How does an antibody grip a mostly helical surface where hydrophobic side chains lie among arginines and glutamates? It has to cover the nonpolar patches while leaving each nearby charge a partner or access to water. That is the problem posed by this site on the UPF0122 protein A2V59_01550, from the Terrabacteria group.

Target sequence: MDRELTERLRVIRLFDTYGRLLSIRQQRLLRLYYHDDLSLSEIAEQDEVTRQAVFDALHRSTEELERLEASLQVMESRRQLIGRLNALATALRRLRERVGADVVAEVEQELDALRRTAG

Starting antibody Fv: VH: QVQLQQSGPRLVRPSQTLSLTCAISGDSVSSTSAIWSWIRQSPSRGLEWLGRTHYRGSWVNKYAVSVESRITVNPDTSRNQFTLQLNSVTPEDTALYYCARSSDEDNDFHVFYYWGQGTLVTVSS VL: QSALTQPASVSGSPGQSITISCTGTSSDEFGSAHFHWYQQHPDKAPKVLLYENSKRASGVSSRFSGSKSGNTASLTISGLQAEDQADYHCQSALLPGIAVFGGGTKLTVL

Predicted starting complex, target first:
Amino acid sequence: MDRELTERLRVIRLFDTYGRLLSIRQQRLLRLYYHDDLSLSEIAEQDEVTRQAVFDALHRSTEELERLEASLQVMESRRQLIGRLNALATALRRLRERVGADVVAEVEQELDALRRTAG
Amino acid sequence: QVQLQQSGPRLVRPSQTLSLTCAISGDSVSSTSAIWSWIRQSPSRGLEWLGRTHYRGSWVNKYAVSVESRITVNPDTSRNQFTLQLNSVTPEDTALYYCARSSDEDNDFHVFYYWGQGTLVTVSS
Amino acid sequence: QSALTQPASVSGSPGQSITISCTGTSSDEFGSAHFHWYQQHPDKAPKVLLYENSKRASGVSSRFSGSKSGNTASLTISGLQAEDQADYHCQSALLPGIAVFGGGTKLTVL
Repeated sequence: MDRELTERLRVIRLFDTYGRLLSIRQQRLLRLYYHDDLSLSEIAEQDEVTRQAVFDALHRSTEELERLEASLQVMESRRQLIGRLNALATALRRLRERVGADVVAEVEQELDALRRTAG
Repeated sequence: QVQLQQSGPRLVRPSQTLSLTCAISGDSVSSTSAIWSWIRQSPSRGLEWLGRTHYRGSWVNKYAVSVESRITVNPDTSRNQFTLQLNSVTPEDTALYYCARSSDEDNDFHVFYYWGQGTLVTVSS
Repeated sequence: QSALTQPASVSGSPGQSITISCTGTSSDEFGSAHFHWYQQHPDKAPKVLLYENSKRASGVSSRFSGSKSGNTASLTISGLQAEDQADYHCQSALLPGIAVFGGGTKLTVL
């Protein structure tokens, strides 16, 4: 996977999880750069600051997002939950093959609902 | 004033784990103003930043993508040191390894003012 | 291979000026980030020469100067001296907070 894309996606997930805990300015800068796809130059021009100031502010904002995840682990906990649900879905498919779809239908419905809620 | 003293084995077999230690004097590994990194140097790739740890109320780590799946940098506050673990090494991991300190106090991110003495690690059978 | 490109070697005679370039591959991030320069003599750890493009570290001679234009940083050494013979490394950063080094330049004083 492209390294730049992987790092960008991680920051977006952190921002979606914790962004409301950041300052209004931090939220705006992260949104402009990561969601609206503005360049550092374009943001600097809009905000009437140097490109270096925008770079530093974005760096500090991503460090704060990483600090929140290091402390709270909401993203990691969700990832682990999804992994366990996927493993359960696989086990349940094997059970369905042995016992028939009607026997497991209610459990499959609840599992699908839980996977959609966690995802 | 800040001094970094490295230790660890100099020969590691392929597929094993490379482990190095950087002992700190003149500063604390838990200083919120300090960022602790591992950097290696080889003739083919020059200097290569591998990863860092720093304390900002919790420990925050960041690793280079090239080694992300194999690397761990761990602080040890009781011994005032930090360690590098690099798993599943190959001869391409043969390099001179440095620990280094940068500052989180100003706008000069990742300026490495203090370096350890270097440890040449050879990965060979 | 490196996102920062330096010439592999440069040479000069005593008293001359030389310039070592360092060019980043992305104009947006490297055009925005600071560049730093390190000098490394044989068997020694790197030592910071310049930080934030042009600021000299403590004790560094004014013969060393730096500049940045777009995504290219330059280190200039004036009045070249024998002790300047060393390896020179540039360093910058990518978001989110990733340190990047150039491949290094070996300076030979003729």

Binder residues are marked VH or VL and numbered sequentially along each chain; unmarked residues belong to the target. All structures and outcomes here are computed, not measured by experiment.

Problem: What does VL S32D do to the predicted strength of the complex?

Solution: It weakens it greatly, so the starting design stays. VL Ser32, in CDR-L1, nestles against target Leu40, Arg51 and Phe55, whereas the variant has no reliable binding pose. Aspartate might seem a natural partner for Arg51, but a larger, charged group probably fits poorly beside the hydrophobic residues.

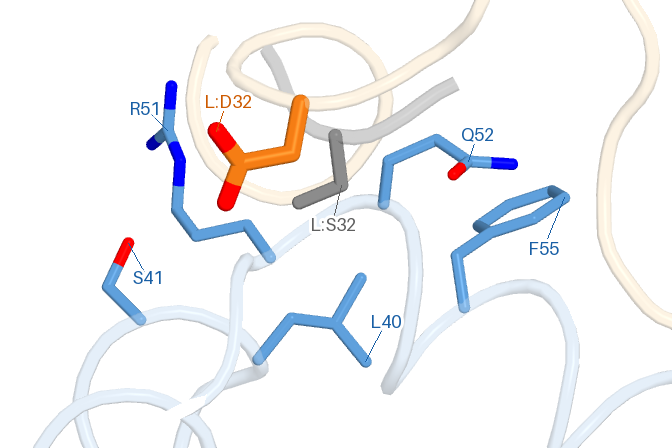
VL S32D laid onto the earlier pose, with the old side chain gray, the new one orange, and target residues including Leu40, Arg51 and Phe55 blue. Each close-up shows one of several predicted models, with close polar atoms joined by dashes; the text counts only contacts that most of the models share.

Problem: Is the VL S32Q variant expected to bind less or more avidly than the best design so far?

Solution: Far less avidly, and it is dropped. Glutamine is neutral, yet the antibody again cannot be placed with confidence. This suggests that the space by Leu40, Arg51 and Phe55 limits size, whatever the charge.

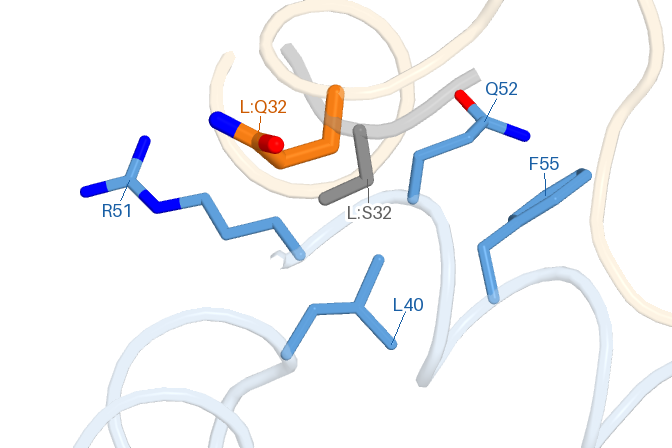
VL S32Q beside target Leu40, Arg51, Gln52 and Phe55.

Problem: Is VL H34Q/P96F likely to strengthen binding?

Solution: No, predicted binding is much weaker. Beforehand, VL His34 rests on target Gln52, and VL Pro96, in CDR-L3, on Glu7, Val11 and Thr62. Phenylalanine adds bulk and removes proline's backbone constraint, which may distort the loop. The variant yields no trustworthy structure, however, and either substitution could be responsible.

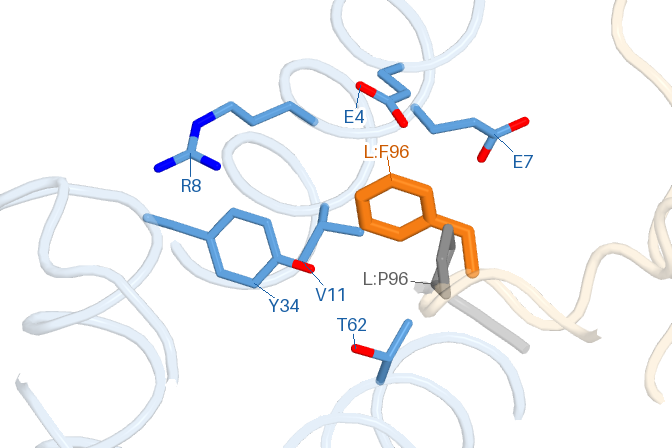
VL P96F among target residues including Glu7, Val11 and Thr62.

Problem: Which direction does predicted binding move with VL E29I/S32D?

Solution: Sharply downward. VL Glu29 lies near target Glu4, so removing its charge could ease a repulsion. Any such benefit fails to rescue VL S32D, and no dependable pose emerges.

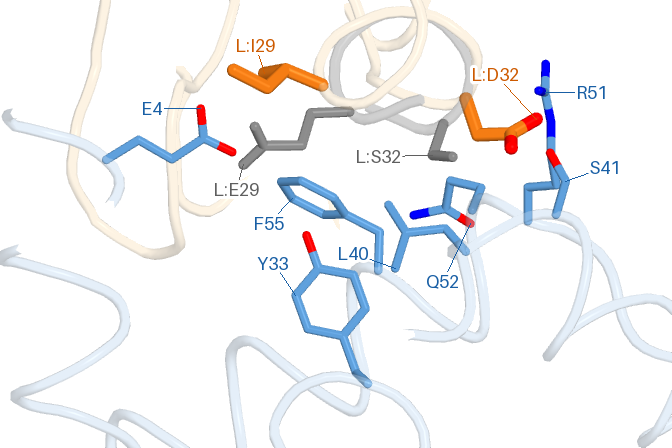
VL E29I/S32D laid onto the earlier pose, near target Glu4, Leu40, Arg51 and Phe55.

Problem: What does VH S58V do to the modelled strength of the complex?

Solution: It strengthens it, and this variant becomes the best design so far. VH Ser58, in CDR-H2, only grazes target Arg67, Ala70 and Ser71. Valine settles against Ala70 and Ser71, its methyl groups probably filling the space over these small helical residues. Nearby, VH Arg56 gains a salt bridge with Glu64 and a hydrogen bond to the Glu63 backbone. VH Glu68 is no longer close to the like-charged Glu7, while VH Asn107 loses its packing against Asp56.

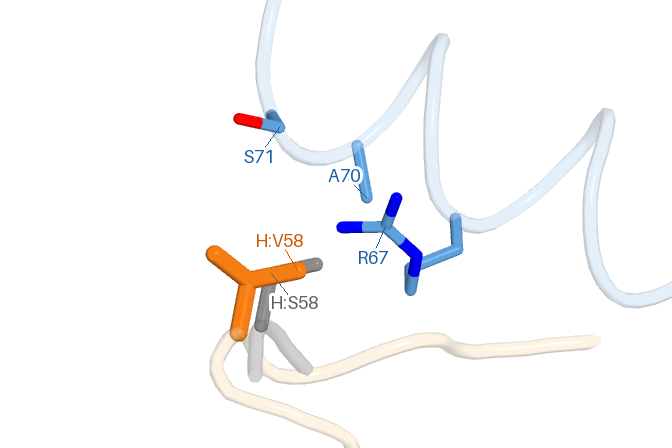
VH S58V beside target Arg67, Ala70 and Ser71.

Problem: With VH Val58 in place, is the VL S32D variant predicted to bind less or more avidly?

Solution: Much less avidly, again without a reliable pose. The valine touches a different part of the target and presumably cannot relieve crowding around Leu40 and Phe55.

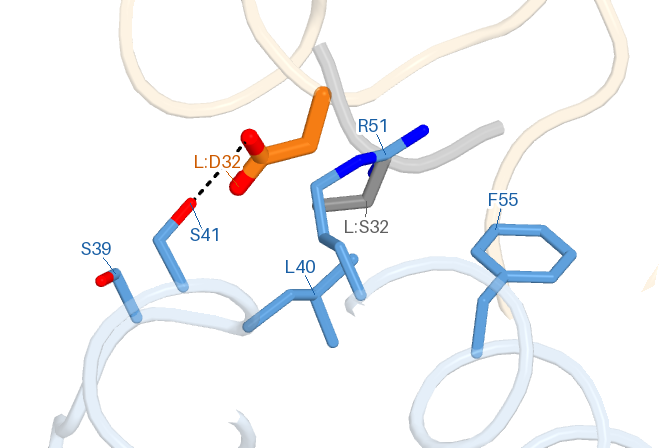
VL S32D with target Ser39, Leu40, Ser41, Arg51 and Phe55.

Problem: Is VH H54Y/N107L likely to strengthen binding?

Solution: Yes, predicted binding improves, and both substitutions are carried forward. VH His54 has no steady contact, but tyrosine reaches farther and hydrogen-bonds to target Glu63. In CDR-H3, VH Leu107 lies against Asp56, which the asparagine only brushes. Either could supply the gain. Elsewhere, VH Val65 picks up Thr6 and the VL Pro96 backbone hydrogen-bonds to Thr62, while VH Arg56 gives up its bonds to Glu63 and Glu64 and its proximity to the like-charged Arg67.

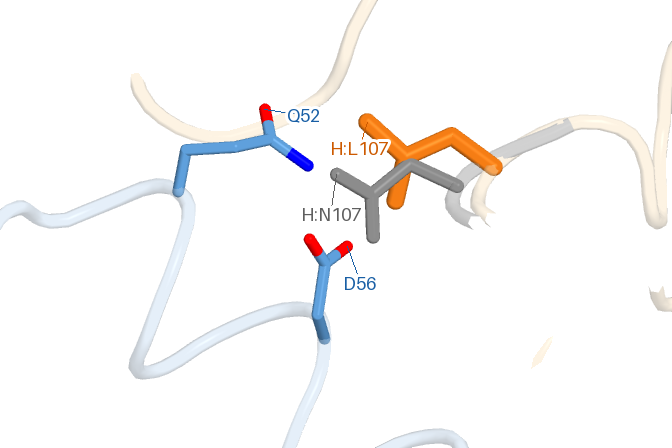
VH N107L beside target Gln52 and Asp56.

Problem: Which way does computed binding move with VL A33S/P96F/G97E?

Solution: Steeply downward, so the variant is discarded. VL Ala33 normally touches target Phe55, VL Pro96 meets Glu7, Val11 and Thr62, and VL Gly97 skims His59. All the replacements are larger and may crowd the site, but no credible pose is available to show this, and their effects cannot be separated.

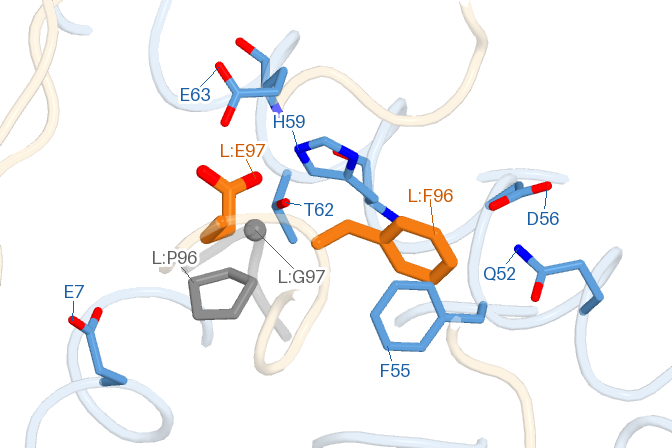
VL P96F/G97E laid onto the earlier pose, near target Glu7, His59, Thr62 and Glu63.

Problem: What does VH V60N with VL E29I do to the predicted strength of the complex?

Solution: It weakens it severely, leaving the pose uncertain. VH Val60 leans on target Glu66 and Arg67, whose hydrocarbon stems may suit valine better than polar asparagine. VL E29I, which removes the charge near Glu4, is not tested alone and could also contribute.

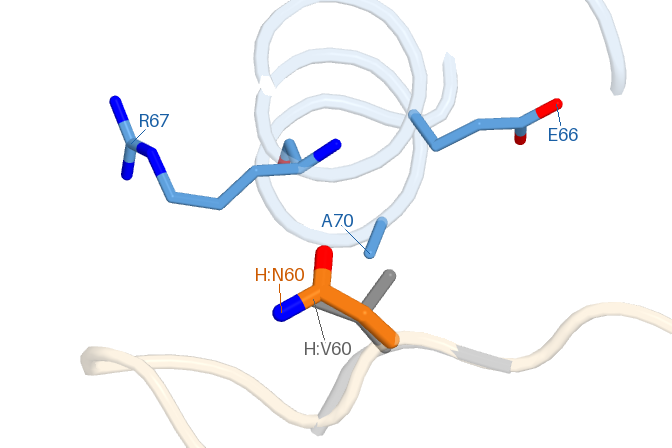
VH V60N laid onto the earlier pose, beside target Glu66, Arg67 and Ala70.

Problem: Would you expect the VL L94P variant to bind less or more avidly than the best design so far?

Solution: Far less avidly, by prediction, and with no convincing pose. VL Leu94 makes only glancing contact with target Arg3 and Phe55, so its contacts do not explain the loss. Proline may bend CDR-L3 and displace the neighbouring VL Leu95 and VL Pro96.

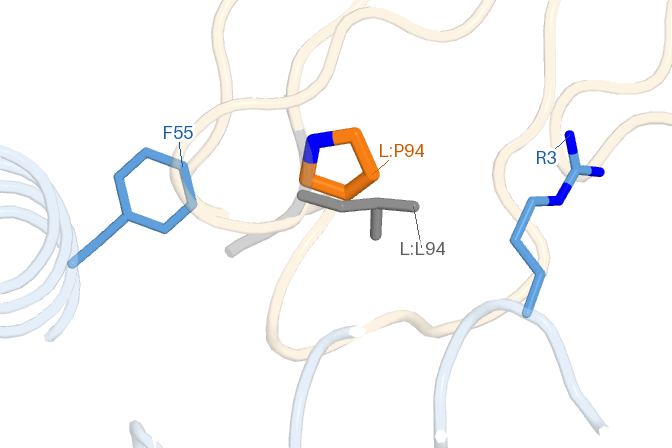
VL L94P with target Arg3 and Phe55.

Problem: Is VL G31Q/A33T/A93M likely to strengthen binding?

Solution: No, modelled binding is far weaker. The backbone hydrogen bond from VL Gly31 to target Arg51 disappears, and the glutamine finds no steady partner. VL Thr33 gains a hydrogen bond to Arg51 and VL Met93 reaches His59, both still touching Phe55. Yet VL Ser32 and VL Leu95 lose Leu40, and VH Phe109 loses Glu63. The larger side chains may make their new contacts at the expense of the overall fit.

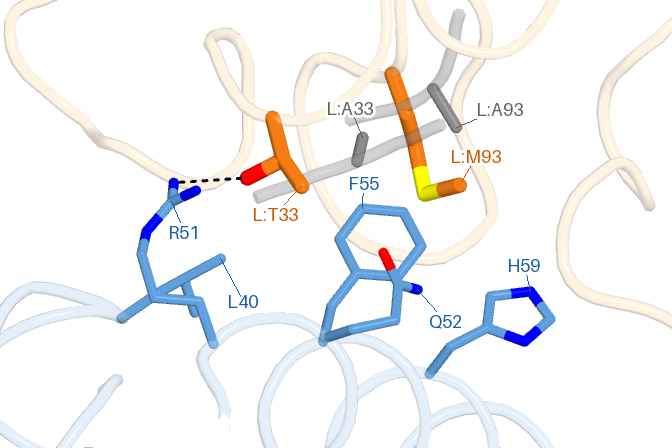
VL A33T/A93M among target Leu40, Arg51, Gln52, Phe55 and His59.

Problem: Which direction does predicted binding take with VL S32L/L95N/I98V?

Solution: Far downward, with no secure pose. VL Leu95 ordinarily sits in a largely hydrophobic patch of target Tyr33, Leu40, Phe55, Leu58 and His59, where asparagine is probably too polar. VL S32L also enlarges a side chain that seems to have little room, while VL I98V trims one that scarcely reaches Glu7. Their individual shares are unknown.

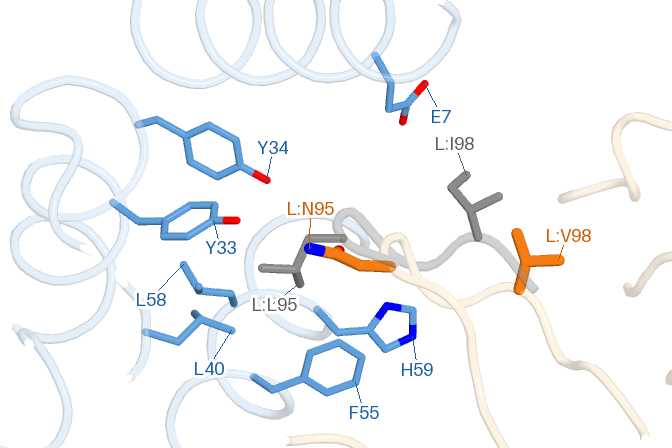
VL L95N/I98V with target residues including Glu7, Tyr33, Phe55 and Leu58.

Problem: What does VL S32D do to the computed strength of the complex in the design carrying VH H54Y/S58V/N107L?

Solution: It weakens it drastically. Serine's packing against Leu40, Arg51 and Phe55 again gives way to an unreliable pose, so the VH gains apparently cannot compensate.

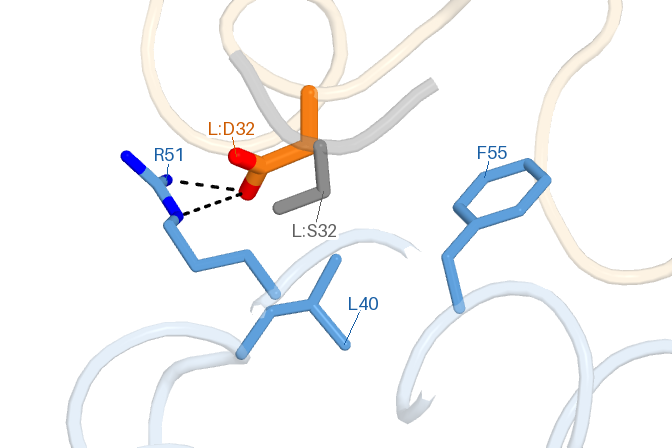
VL S32D beside target Leu40, Arg51 and Phe55.

Problem: Is the variant with VH L107N/H110F and VL N53D predicted to bind less or more avidly?

Solution: More avidly, and it becomes the best design so far. VH Phe110 rests on target His59, as the histidine does, perhaps with a better fit from its nonpolar ring. VH position 107 returns to asparagine and loses its contact with Asp56, so leucine is not essential there. VL position 53 has no steady contact before or after. The contacts do not reveal which substitution drives the gain.

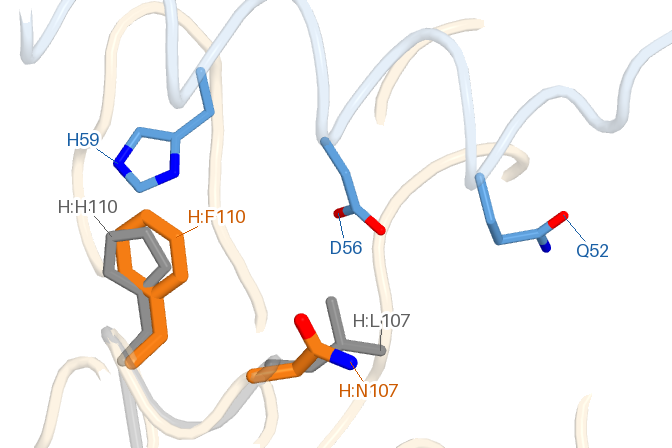
VH L107N/H110F near target Gln52, Asp56 and His59.

Problem: Is VH N61T/F110I with VL I98V likely to strengthen binding?

Solution: No, it is predicted to weaken it, and the variant is dropped. Isoleucine at VH position 110 loses the ring's contact with target His59, and the shorter VL Val98 only brushes Glu7, against which VL Ile98 sits. Either loss could matter. VH position 61 has no steady contact either way, and moving VH Lys62 away from the like-charged Arg10 does not make up the difference.

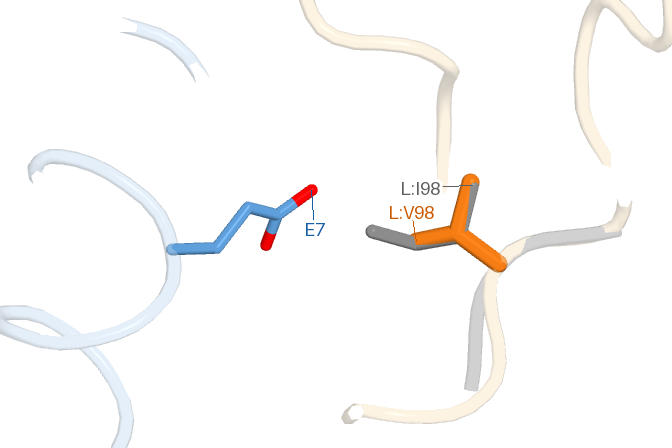
VL I98V beside target Glu7.

The best design overall carries VH H54Y/S58V/H110F and VL N53D. Its interface is modelled with confidence, and it is predicted to bind far better than the start.

Final sequence: VH: QVQLQQSGPRLVRPSQTLSLTCAISGDSVSSTSAIWSWIRQSPSRGLEWLGRTYYRGVWVNKYAVSVESRITVNPDTSRNQFTLQLNSVTPEDTALYYCARSSDEDNDFFVFYYWGQGTLVTVSS VL: QSALTQPASVSGSPGQSITISCTGTSSDEFGSAHFHWYQQHPDKAPKVLLYEDSKRASGVSSRFSGSKSGNTASLTISGLQAEDQADYHCQSALLPGIAVFGGGTKLTVL

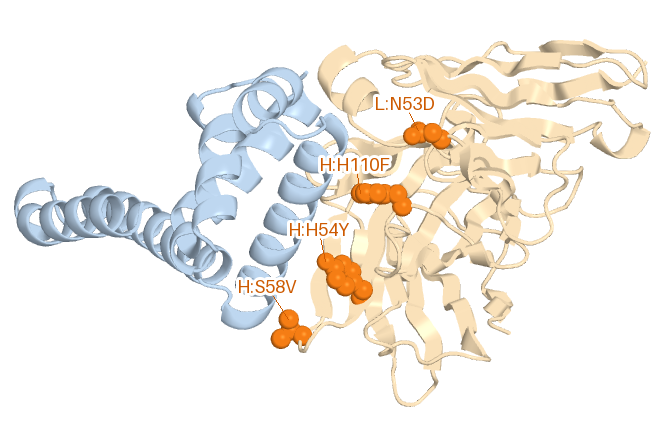
The final complex, with the target pale blue, the binder pale orange and the side chains that differ from the start as orange spheres.

The predictions favor a closely fitted VL surface around target Leu40, Arg51 and Phe55. That means small residues at VL positions 31 to 33, especially VL Ser32, with hydrophobic VL Leu95 and rigid VL Pro96 alongside. VL Asp28, which is never varied, hydrogen-bonds to the loop-to-helix stretch at Leu40 and Ser41.

In VH, they favor a compact hydrophobic residue at position 58, over Ala70 and Ser71. Combined substitutions also support VH Tyr54 as a hydrogen-bond partner for Glu63, VH Val60 against Glu66 and Arg67, and an aromatic ring at VH position 110 against His59. Salt bridges from VH Arg52 to Glu63 and VH Lys62 to Glu7 complete the modelled interface, though neither is tested.

The clearest things to avoid are a larger side chain at VL position 32 and proline at VL position 94. Less certainly, the predictions also argue against added bulk at VL positions 31, 33, 93, 96 and 97, and against polar replacements for VL Leu95 or VH Val60.